# SdhE minibinder: substitutions across a two-helix interface

## The target and its site

The target is SdhE from Kangiella, an FAD assembly factor that helps attach the FAD cofactor to succinate dehydrogenase. The chain used here may be only one domain of the protein.

Target sequence: MTDEQLKKLHWASRRGMLELDVVLIPYLEEEACQFDDAKSAEYATFLEQDDPDLYAWIMGYETPKPEFEGFVIAIKEFINKKIK

The binder is a 93-residue minibinder built from helices.

Starting binder sequence: EEEIREFIREVRRAIREVREGRVTAFSINEDGEVEPADFEDDDEAIEEATYIILYFFVLLNNVDDDDLRRELREVFDELVRLLRRYRERRASQ

In silico complex, binder last:
Amino acid sequence: MTDEQLKKLHWASRRGMLELDVVLIPYLEEEACQFDDAKSAEYATFLEQDDPDLYAWIMGYETPKPEFEGFVIAIKEFINKKIK
Amino acid sequence: EEEIREFIREVRRAIREVREGRVTAFSINEDGEVEPADFEDDDEAIEEATYIILYFFVLLNNVDDDDLRRELREVFDELVRLLRRYRERRASQ
């Protein structure tokens, strides 16, 4: 992805909810920044979802929309790696 | 699961002590124990807050007991509110 695309994703990852910021920002910096153009566009759409939905999916309170399930699973795995 | 209940009790105690002004903050040590802390550096405090939040995410995703999940969620919500207030106070001062 371009530097401009990455910059946009970085801004989208900053939610103002501490719970989301501490997950989404490092995930972008360490893993999502490596996505190709197509996957970056899909991830941008994921980041456009409302904070309550993202929170509920990552916390495991609700099942994510099918198109975003892969991102939610990957983020949960990323969290597990960070604290181990 | 008894280890998780002990952790919840320790975090609740730590939150109460911060609210009542007996300590400024707390951290989780190498053994998973909650300890009083007083961070001189905002970066250090933010790093510890980040670790604690991620620790709770893992616990919430690995606990099957409905009552225990509810307790973890309640403590987590209180912790996030406390940490957000702490971050806002440091940023404004």

The site on the target is mostly helical. Leu18, Glu19, Val22, Val23 and Pro26 line one stretch, Tyr55, Ile58 and Met59 a second, and Lys76, Ile79, Asn80, Lys82 and Ile83 a third, with Tyr61 in a loop. The surface is therefore largely greasy, with two aromatic rings and a few charges at its edges.

The starting binder meets it with helix 2 and helix 3. On helix 2, Phe57 is the most connected residue, touching target Glu19, Val23, Ile58, Met59 and Ile79. Around it, Thr50 and Ile53 lie on target Val22, Leu54 and Val58 reach target Ile79 and Ile83, Leu60 covers target Met59, and Asn61 hydrogen-bonds to target Lys76. On helix 3, Arg73 rests on target Tyr61, Phe76 sits among target Glu19, Tyr55 and Met59, and Arg84 forms a salt bridge with target Glu19.

Nothing here has been measured: the structures and the binding outcomes are all computed.

## The middle of helix 2 and the face of helix 3

After F57Q, the predicted affinity for the target is lower. Phe57 sits at the center of helix 2's contacts, against target Val23, Ile58, Met59 and Ile79 and beside target Glu19. With Gln57 the model no longer settles on a trustworthy placement, so there are no new contacts to compare. A likely reason is polarity: glutamine's amide gains little from greasy neighbors. The working design keeps Phe57.

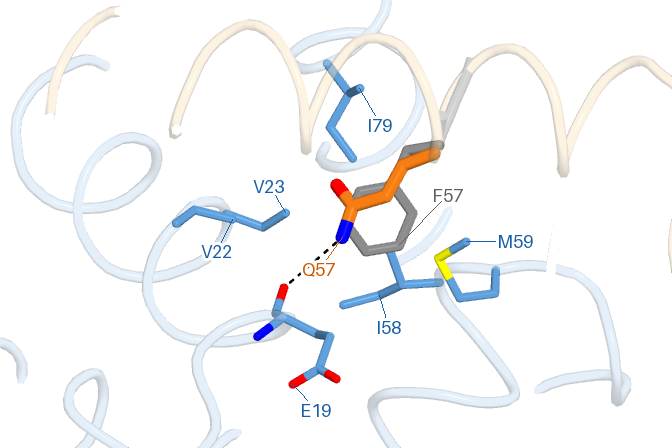
F57Q on binder helix 2, with target Glu19, Val22, Val23, Ile58, Met59 and Ile79; the old side chain is gray, the new one orange and the target's residues blue. Throughout, dashed lines are the polar contacts of just the one model drawn; the description keeps to bonds found in a majority of the models.

The T50Y + R69V variant is predicted to show weaker binding than the working design. Thr50, on helix 2, is a small side chain resting on target Val22. Arg69, on helix 3, only grazes target Met59, Gly60 and Tyr61. No dependable pose emerges for the pair. Tyrosine is much bulkier than threonine, which may be a problem at position 50, but the two substitutions are made together and their effects cannot be separated. Neither is kept.

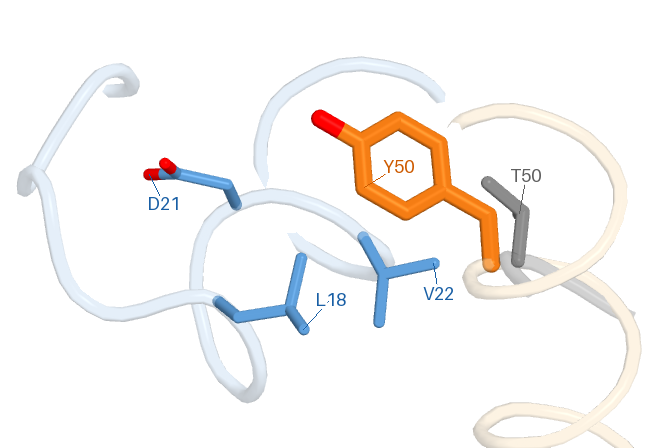
T50Y on binder helix 2, near target Leu18, Asp21 and Val22.

For binding to the target, L83R is predicted to be harmful. Leu83 is on helix 3 and has only a light touch on target Leu18. The arginine variant gives no reliable placement. The probable cause is the swap of a greasy side chain for a charged one opposite another leucine. Leu83 stays in the working design.

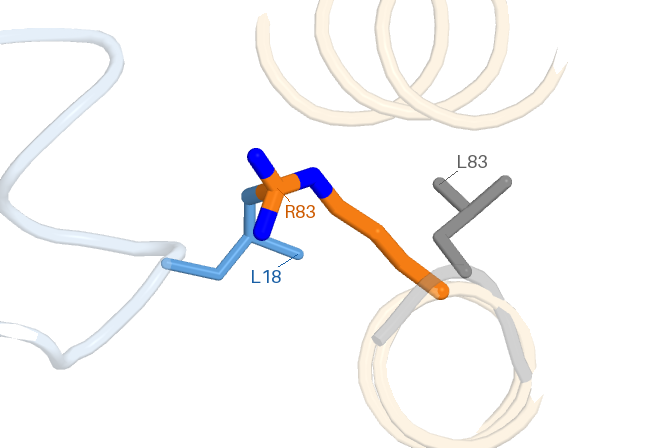
L83R on binder helix 3, with target Leu18.

If R73W is made, the binder is expected to bind worse. Arg73, on helix 3, lies against the ring of target Tyr61. Tryptophan could in principle stack on that ring, yet the model finds no convincing pose for it. Its bulk may be more than this spot accommodates, though without a pose that remains a guess. The working design retains Arg73.

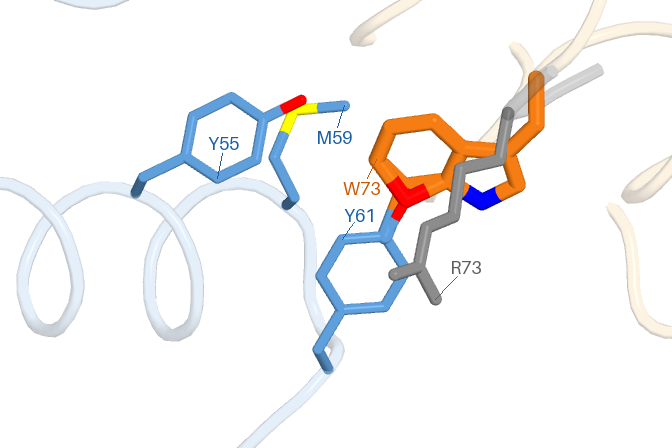
R73W on binder helix 3, near target Tyr55, Met59 and Tyr61.

After F57W + L60A + F76M, the predicted affinity is lower. All three positions face target Met59: Phe57 and Leu60 from helix 2, Phe76 from helix 3. Phe57 and Phe76 also share target Glu19. The variant has no well-defined placement. One side chain grows while another shrinks to a methyl group, so the fit around Met59 is probably disturbed, but nothing here shows which substitution matters most. All three original residues remain.

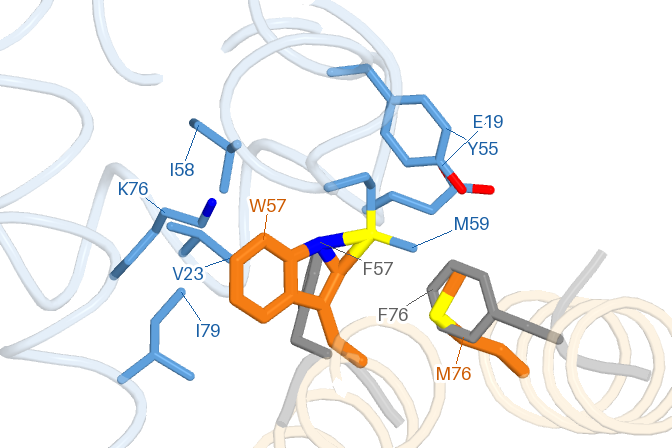
F57W and F76M on binder helices 2 and 3, with target Glu19, Val23, Tyr55, Ile58, Met59, Lys76 and Ile79.

The R73Y variant is predicted to show binding on par with the working design. This substitution returns to position 73 on helix 3, where Arg73 rests on target Tyr61. Tyr73 rests on the same residue, so the contact survives the loss of the positive charge. The charge therefore seems dispensable here, and a ring of this size is tolerated. The substitution is not carried forward, and Arg73 stays.

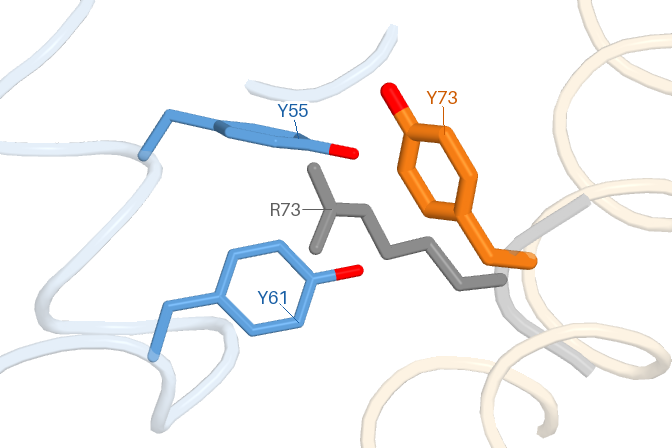
R73Y on binder helix 3, with target Tyr55 and Tyr61.

## Helix 2 against Val22, Met59 and Ile79

For binding to the target, L54Y + L60I is predicted to be beneficial. Leu54 touches target Ile79 and Ile83. Tyr54 keeps both, extends to target Val22, Val23 and Lys82, and its side chain hydrogen-bonds to the backbone of Val22. Ile60 covers target Met59 just as Leu60 does, and Leu83 on helix 3 now lies more firmly on target Leu18. Tyrosine offers both a ring for greasy neighbors and a polar hydroxyl, which plausibly helps at position 54, although the pair is never split. Both substitutions enter the working design.

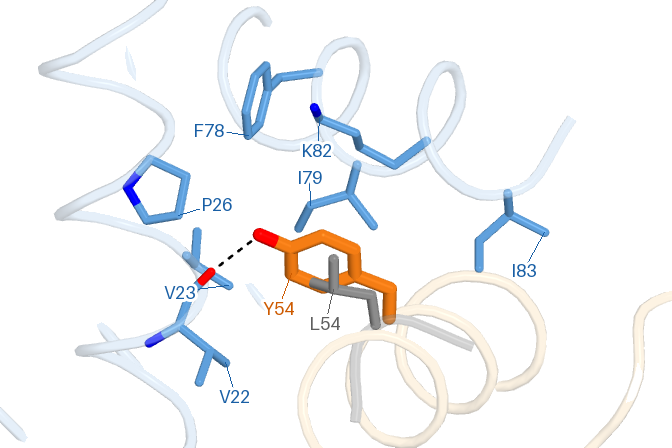
L54Y on binder helix 2, with target Val22, Val23, Pro26, Phe78, Ile79, Lys82 and Ile83.

If I60A is made, the binder is expected to bind equally well. Ile60 has a single partner, target Met59, and the much smaller Ala60 still touches it. Elsewhere, binder Asn61 gains a hydrogen bond to the backbone of Met59, Arg69 reaches target Tyr61 and Arg87 reaches target Leu18, while Val58 loses target Asn80. These small gains may make up for the lost bulk. The working design keeps Ile60.

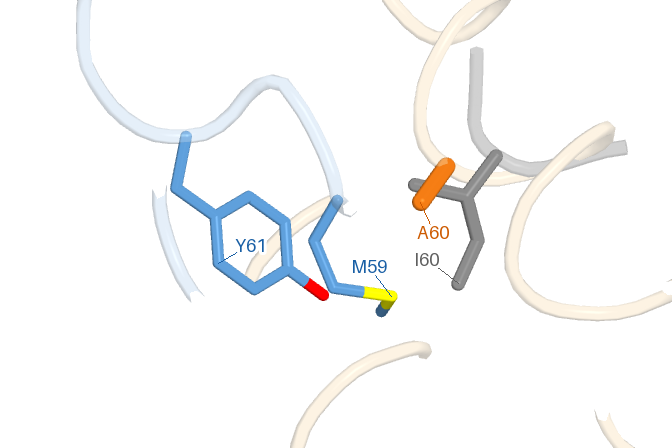
I60A on binder helix 2, near target Met59 and Tyr61.

After F57M, the predicted affinity for the target is higher. Met57 holds on to target Val23, Met59 and Ile79 but gives up target Glu19 and Ile58. Val58 picks up target Ile79 and Arg87 picks up target Leu18, whereas Ile53 loses Leu18 and Val22, and Tyr54 loses Val23. The contact list does not grow, so it does not explain the gain. One possibility is that methionine, greasy but more flexible than phenylalanine, fits among these side chains with less strain. Met57 joins the working design.

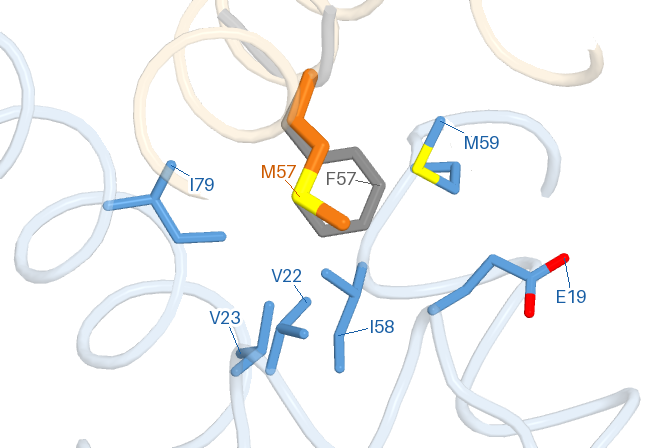
F57M on binder helix 2, with target Glu19, Val22, Val23, Ile58, Met59 and Ile79.

## Around Tyr55, Tyr61 and Lys76

The Y51P + L68I + R73Q variant is predicted to bind on par with the working design. Tyr51, on helix 2, lies on target Ile83 and hydrogen-bonds to its backbone; Pro51 hardly reaches it. Position 68 on helix 3 has no steady target contact with either side chain. Gln73 does more than Arg73: it stays on target Tyr61 and hydrogen-bonds to both Tyr55 and Tyr61. Several neighboring contacts also shift, some gained and some lost. The losses at 51 and the gains at 73 may cancel, but the combination cannot prove it. None of the three is carried forward.

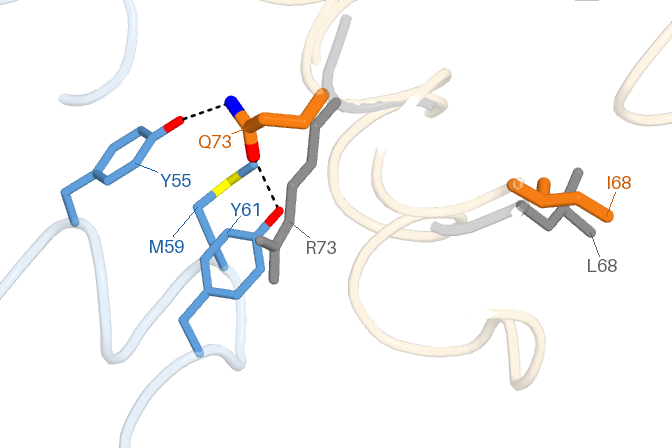
R73Q and L68I on binder helix 3, with target Tyr55, Met59 and Tyr61.

For binding to the target, F76Y + L83T is predicted to be harmful. Both positions are on helix 3. Phe76 touches target Glu19, Tyr55 and Met59, and Tyr76 keeps only Met59. Leu83 lies on target Leu18, and Thr83 has no steady partner. Ile60 also loses Met59, while Ile53 and Tyr54 regain contacts around Val22. Both substitutions add polarity where the neighbors are largely greasy, a plausible reason for the drop, though the share of each is unknown. Phe76 and Leu83 stay.

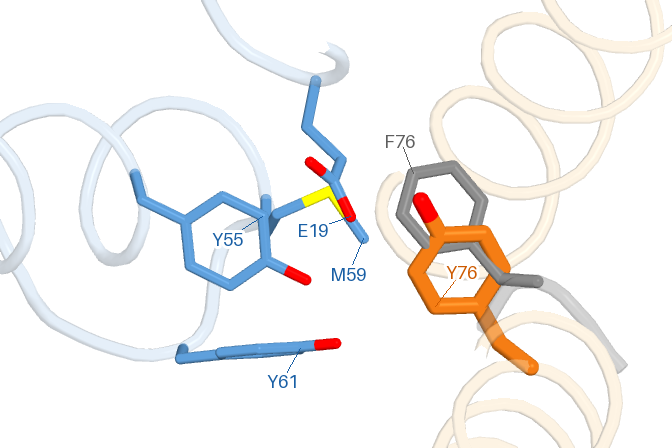
F76Y on binder helix 3, with target Glu19, Tyr55, Met59 and Tyr61.

If N61M + R73Q is made, the binder is expected to bind better. Asn61, on helix 2, hydrogen-bonds to target Lys76 and to the backbone of target Ile58. Met61 trades those bonds for broad greasy contact with target Ile58, Met59, Ile79 and the Lys76 side chain. Gln73 again hydrogen-bonds to target Tyr55 and Tyr61, and Arg69 now touches Tyr61 too. Either change could contribute, the one by greasy contact and the other by polar bonds to the tyrosines. Both become part of the working design.

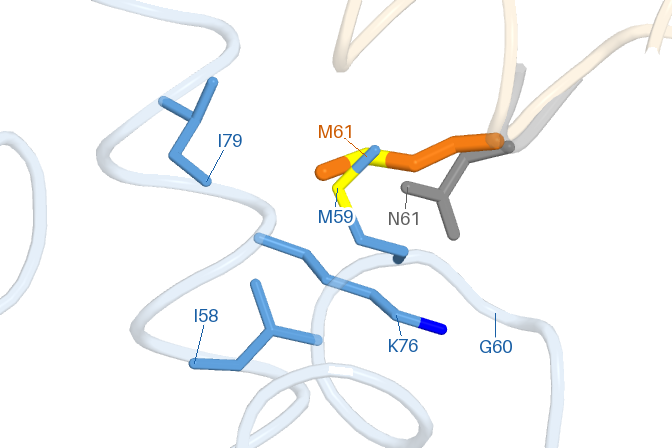
N61M on binder helix 2, with target Ile58, Met59, Gly60, Lys76 and Ile79.

## Helix 1 and the edge of the site

After F7L, the predicted affinity is higher. Position 7 is on helix 1, and neither Phe7 nor Leu7 has a steady contact with the target. The interface therefore offers no explanation. An indirect effect, through how the binder's own helices pack, is possible but not shown. Leu7 is carried forward.

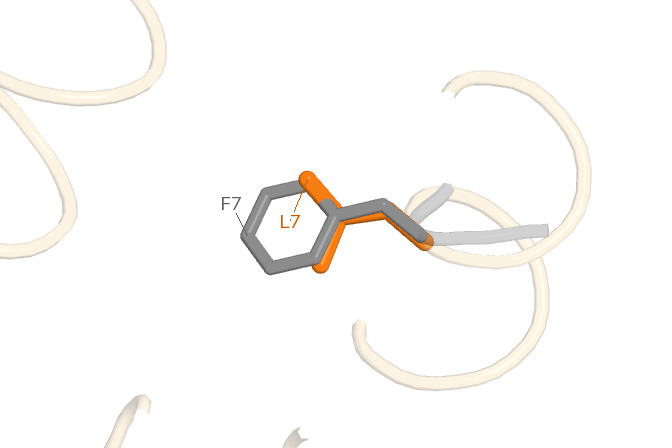
F7L on binder helix 1, where no target residue is close enough to be drawn.

The M61V + R87M variant is predicted to show binding on par with the working design. Met61 spans target Ile58, Met59, Lys76 and Ile79, and the shorter Val61 keeps only Met59. At position 87, toward the end of helix 3, arginine and methionine both lie on target Leu18. The contacts lost at 61 would suggest a cost, but none is predicted, and the contacts do not say why. The working design keeps Met61 and Arg87.

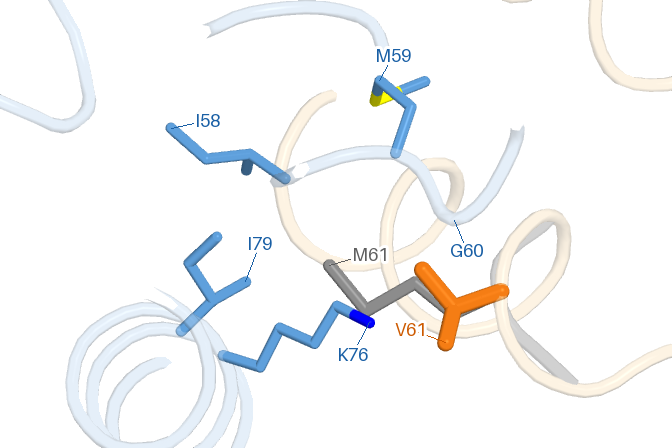
M61V on binder helix 2, with target Ile58, Met59, Gly60, Lys76 and Ile79.

## The greasy center and its neighbors on helix 2

For binding to the target, Y54Q + M57K + F76H is predicted to be very harmful. In the working design, Tyr54 hydrogen-bonds to the backbone of target Val22 and touches Val22, Ile79 and Lys82. Met57 touches target Val23, Met59 and Ile79, and Phe76 touches target Glu19, Tyr55 and Met59. The triple variant loses any credible pose. Three more polar side chains, one of them plainly charged, replace residues that face a mostly greasy surface, and that is the likely reason for so large a drop. How much each contributes is unresolved. All three substitutions are dropped.

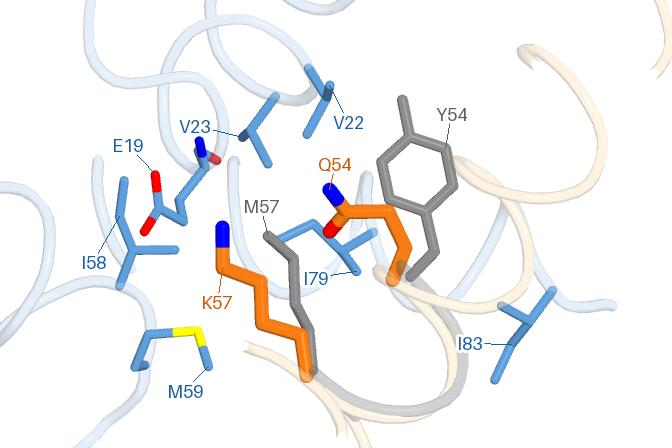
Y54Q and M57K on binder helix 2, laid onto the earlier design's pose, with target Glu19, Val22, Val23, Ile58, Met59, Ile79 and Ile83.

If I53Y is made, the binder is expected to bind far worse. Ile53 comes only lightly against target Val22, and Tyr53 actually touches it more fully. Met57 also gains target Glu19, while Phe76 loses target Met59. Contacts alone do not account for so large a loss. Tyrosine's extra bulk may force neighboring side chains apart, but that is an inference. Ile53 remains.

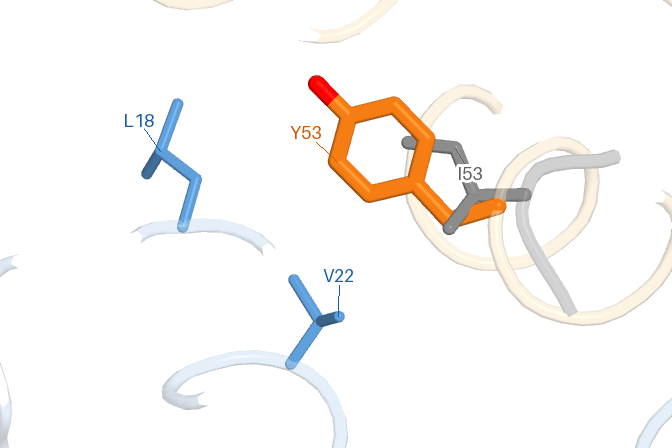
I53Y on binder helix 2, with target Leu18 and Val22.

After E3R + D41S + M61N, the predicted affinity for the target is the same. Position 3 on helix 1 and position 41 in a loop have no steady target contact before or after. At 61, asparagine replaces greasy contact with hydrogen bonds to target Lys76 and to the backbone of target Ile58 and Met59, and Val58 loses Ile79. Polar bonds may stand in for greasy contact here, unless the other two substitutions mask a difference. The working design is unchanged.

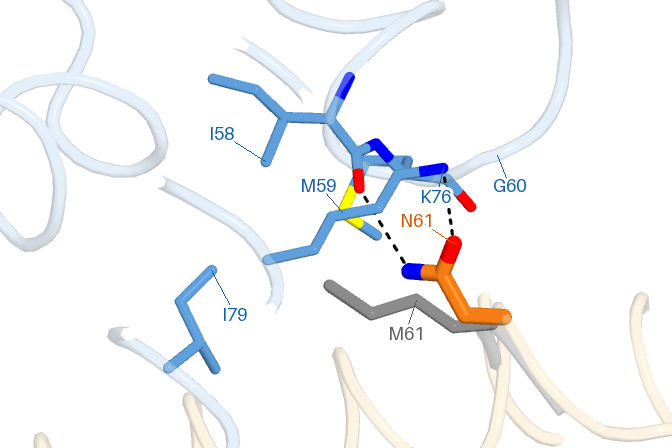
M61N on binder helix 2, with target Ile58, Met59, Gly60, Lys76 and Ile79.

The Y55I variant is predicted to show binding on par with the working design. Binder Tyr55, on helix 2, touches only target Ile83, and Ile55 keeps that contact. The ring seems unnecessary at this edge, where a smaller greasy side chain does the same job. Tyr55 stays in the working design.

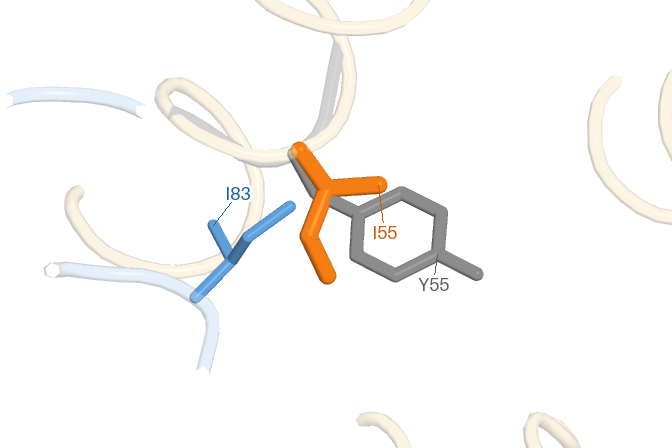
Y55I on binder helix 2, with target Ile83.

For binding to the target, T50I + Y55K + F76L is predicted to be beneficial. Ile50 lies on target Val22 as Thr50 does, and Lys55 still touches target Ile83. Leu76 retains only a faint contact with target Tyr55 and Met59 and loses Glu19. Around them, Met57 gains target Glu19, Gln73 gains contact with target Tyr55, and Arg84 reaches target Leu18, while Tyr51 loses its hydrogen bond to the backbone of Ile83 and Arg87 loses Leu18. The greasier side chain at 50 may suit target Val22, but the three changes come together and none can be given the credit. All three are carried forward.

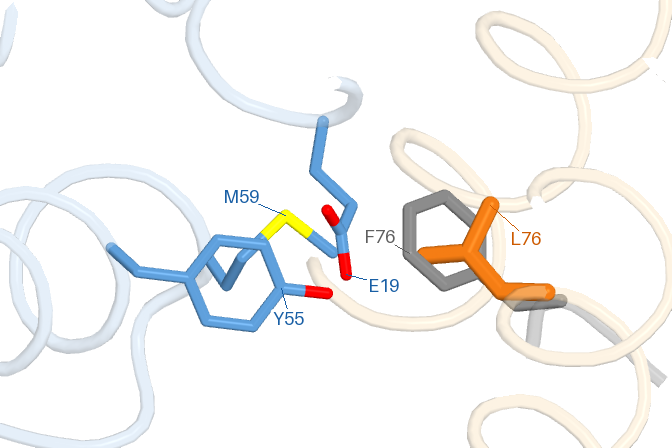
F76L on binder helix 3, with target Glu19, Tyr55 and Met59.

## The final design

The last variant is the best overall. It combines F7L, T50I, L54Y, Y55K, F57M, L60I, N61M, R73Q and F76L, and is predicted to bind far better than the starting design.

Final binder sequence: EEEIRELIREVRRAIREVREGRVTAFSINEDGEVEPADFEDDDEAIEEAIYIIYKFMVLIMNVDDDDLRRELQEVLDELVRLLRRYRERRASQ

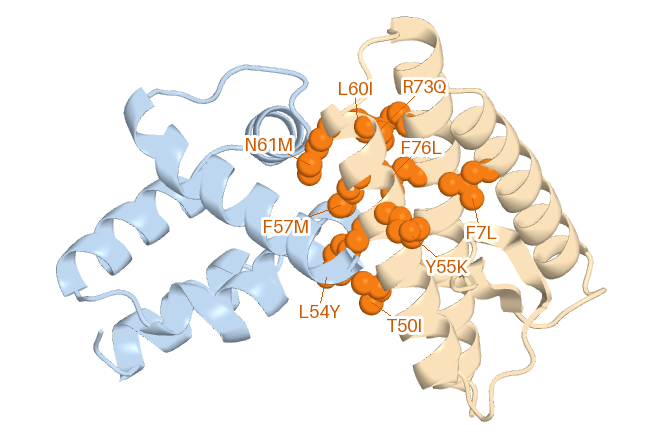
The whole final complex, with the target in pale blue, the binder in pale orange and the side chains that differ from the start as orange spheres.

## What this target wants from a binder

The predictions favor a greasy helix 2 laid against target Val22, Val23, Met59, Ile79 and Ile83. Position 57 is its center and favors a flexible, greasy methionine. Phenylalanine is workable there, while glutamine is predicted to be costly, and lysine and tryptophan appear only in combinations that do poorly. Position 54 favors tyrosine, which adds a hydrogen bond to the backbone of Val22, though its benefit is never isolated. Position 53 favors isoleucine and should not be enlarged to tyrosine. Position 50 probably favors a modest greasy side chain such as isoleucine.

Other positions are more forgiving. Position 60 accepts isoleucine or alanine against Met59, and position 55 accepts tyrosine or isoleucine against Ile83, with lysine present in the best design. Position 61 seems to work either through methionine's greasy contact or through asparagine's hydrogen bonds.

On helix 3, position 73 probably favors glutamine, which can bond to target Tyr55 and Tyr61, though it is tried only alongside other substitutions. Arginine and tyrosine are acceptable there, but tryptophan is not favored. Position 83 favors leucine facing target Leu18, and arginine is best avoided. Position 76 tolerates phenylalanine or leucine, while more polar choices there are seen only in weaker combinations. Asp77 ends up near target Glu19, a pairing of like charges that no substitution here tests.

Finally, F7L is a reminder that a predicted gain can come from a position that never touches the target, and I53Y that more contact is not always better.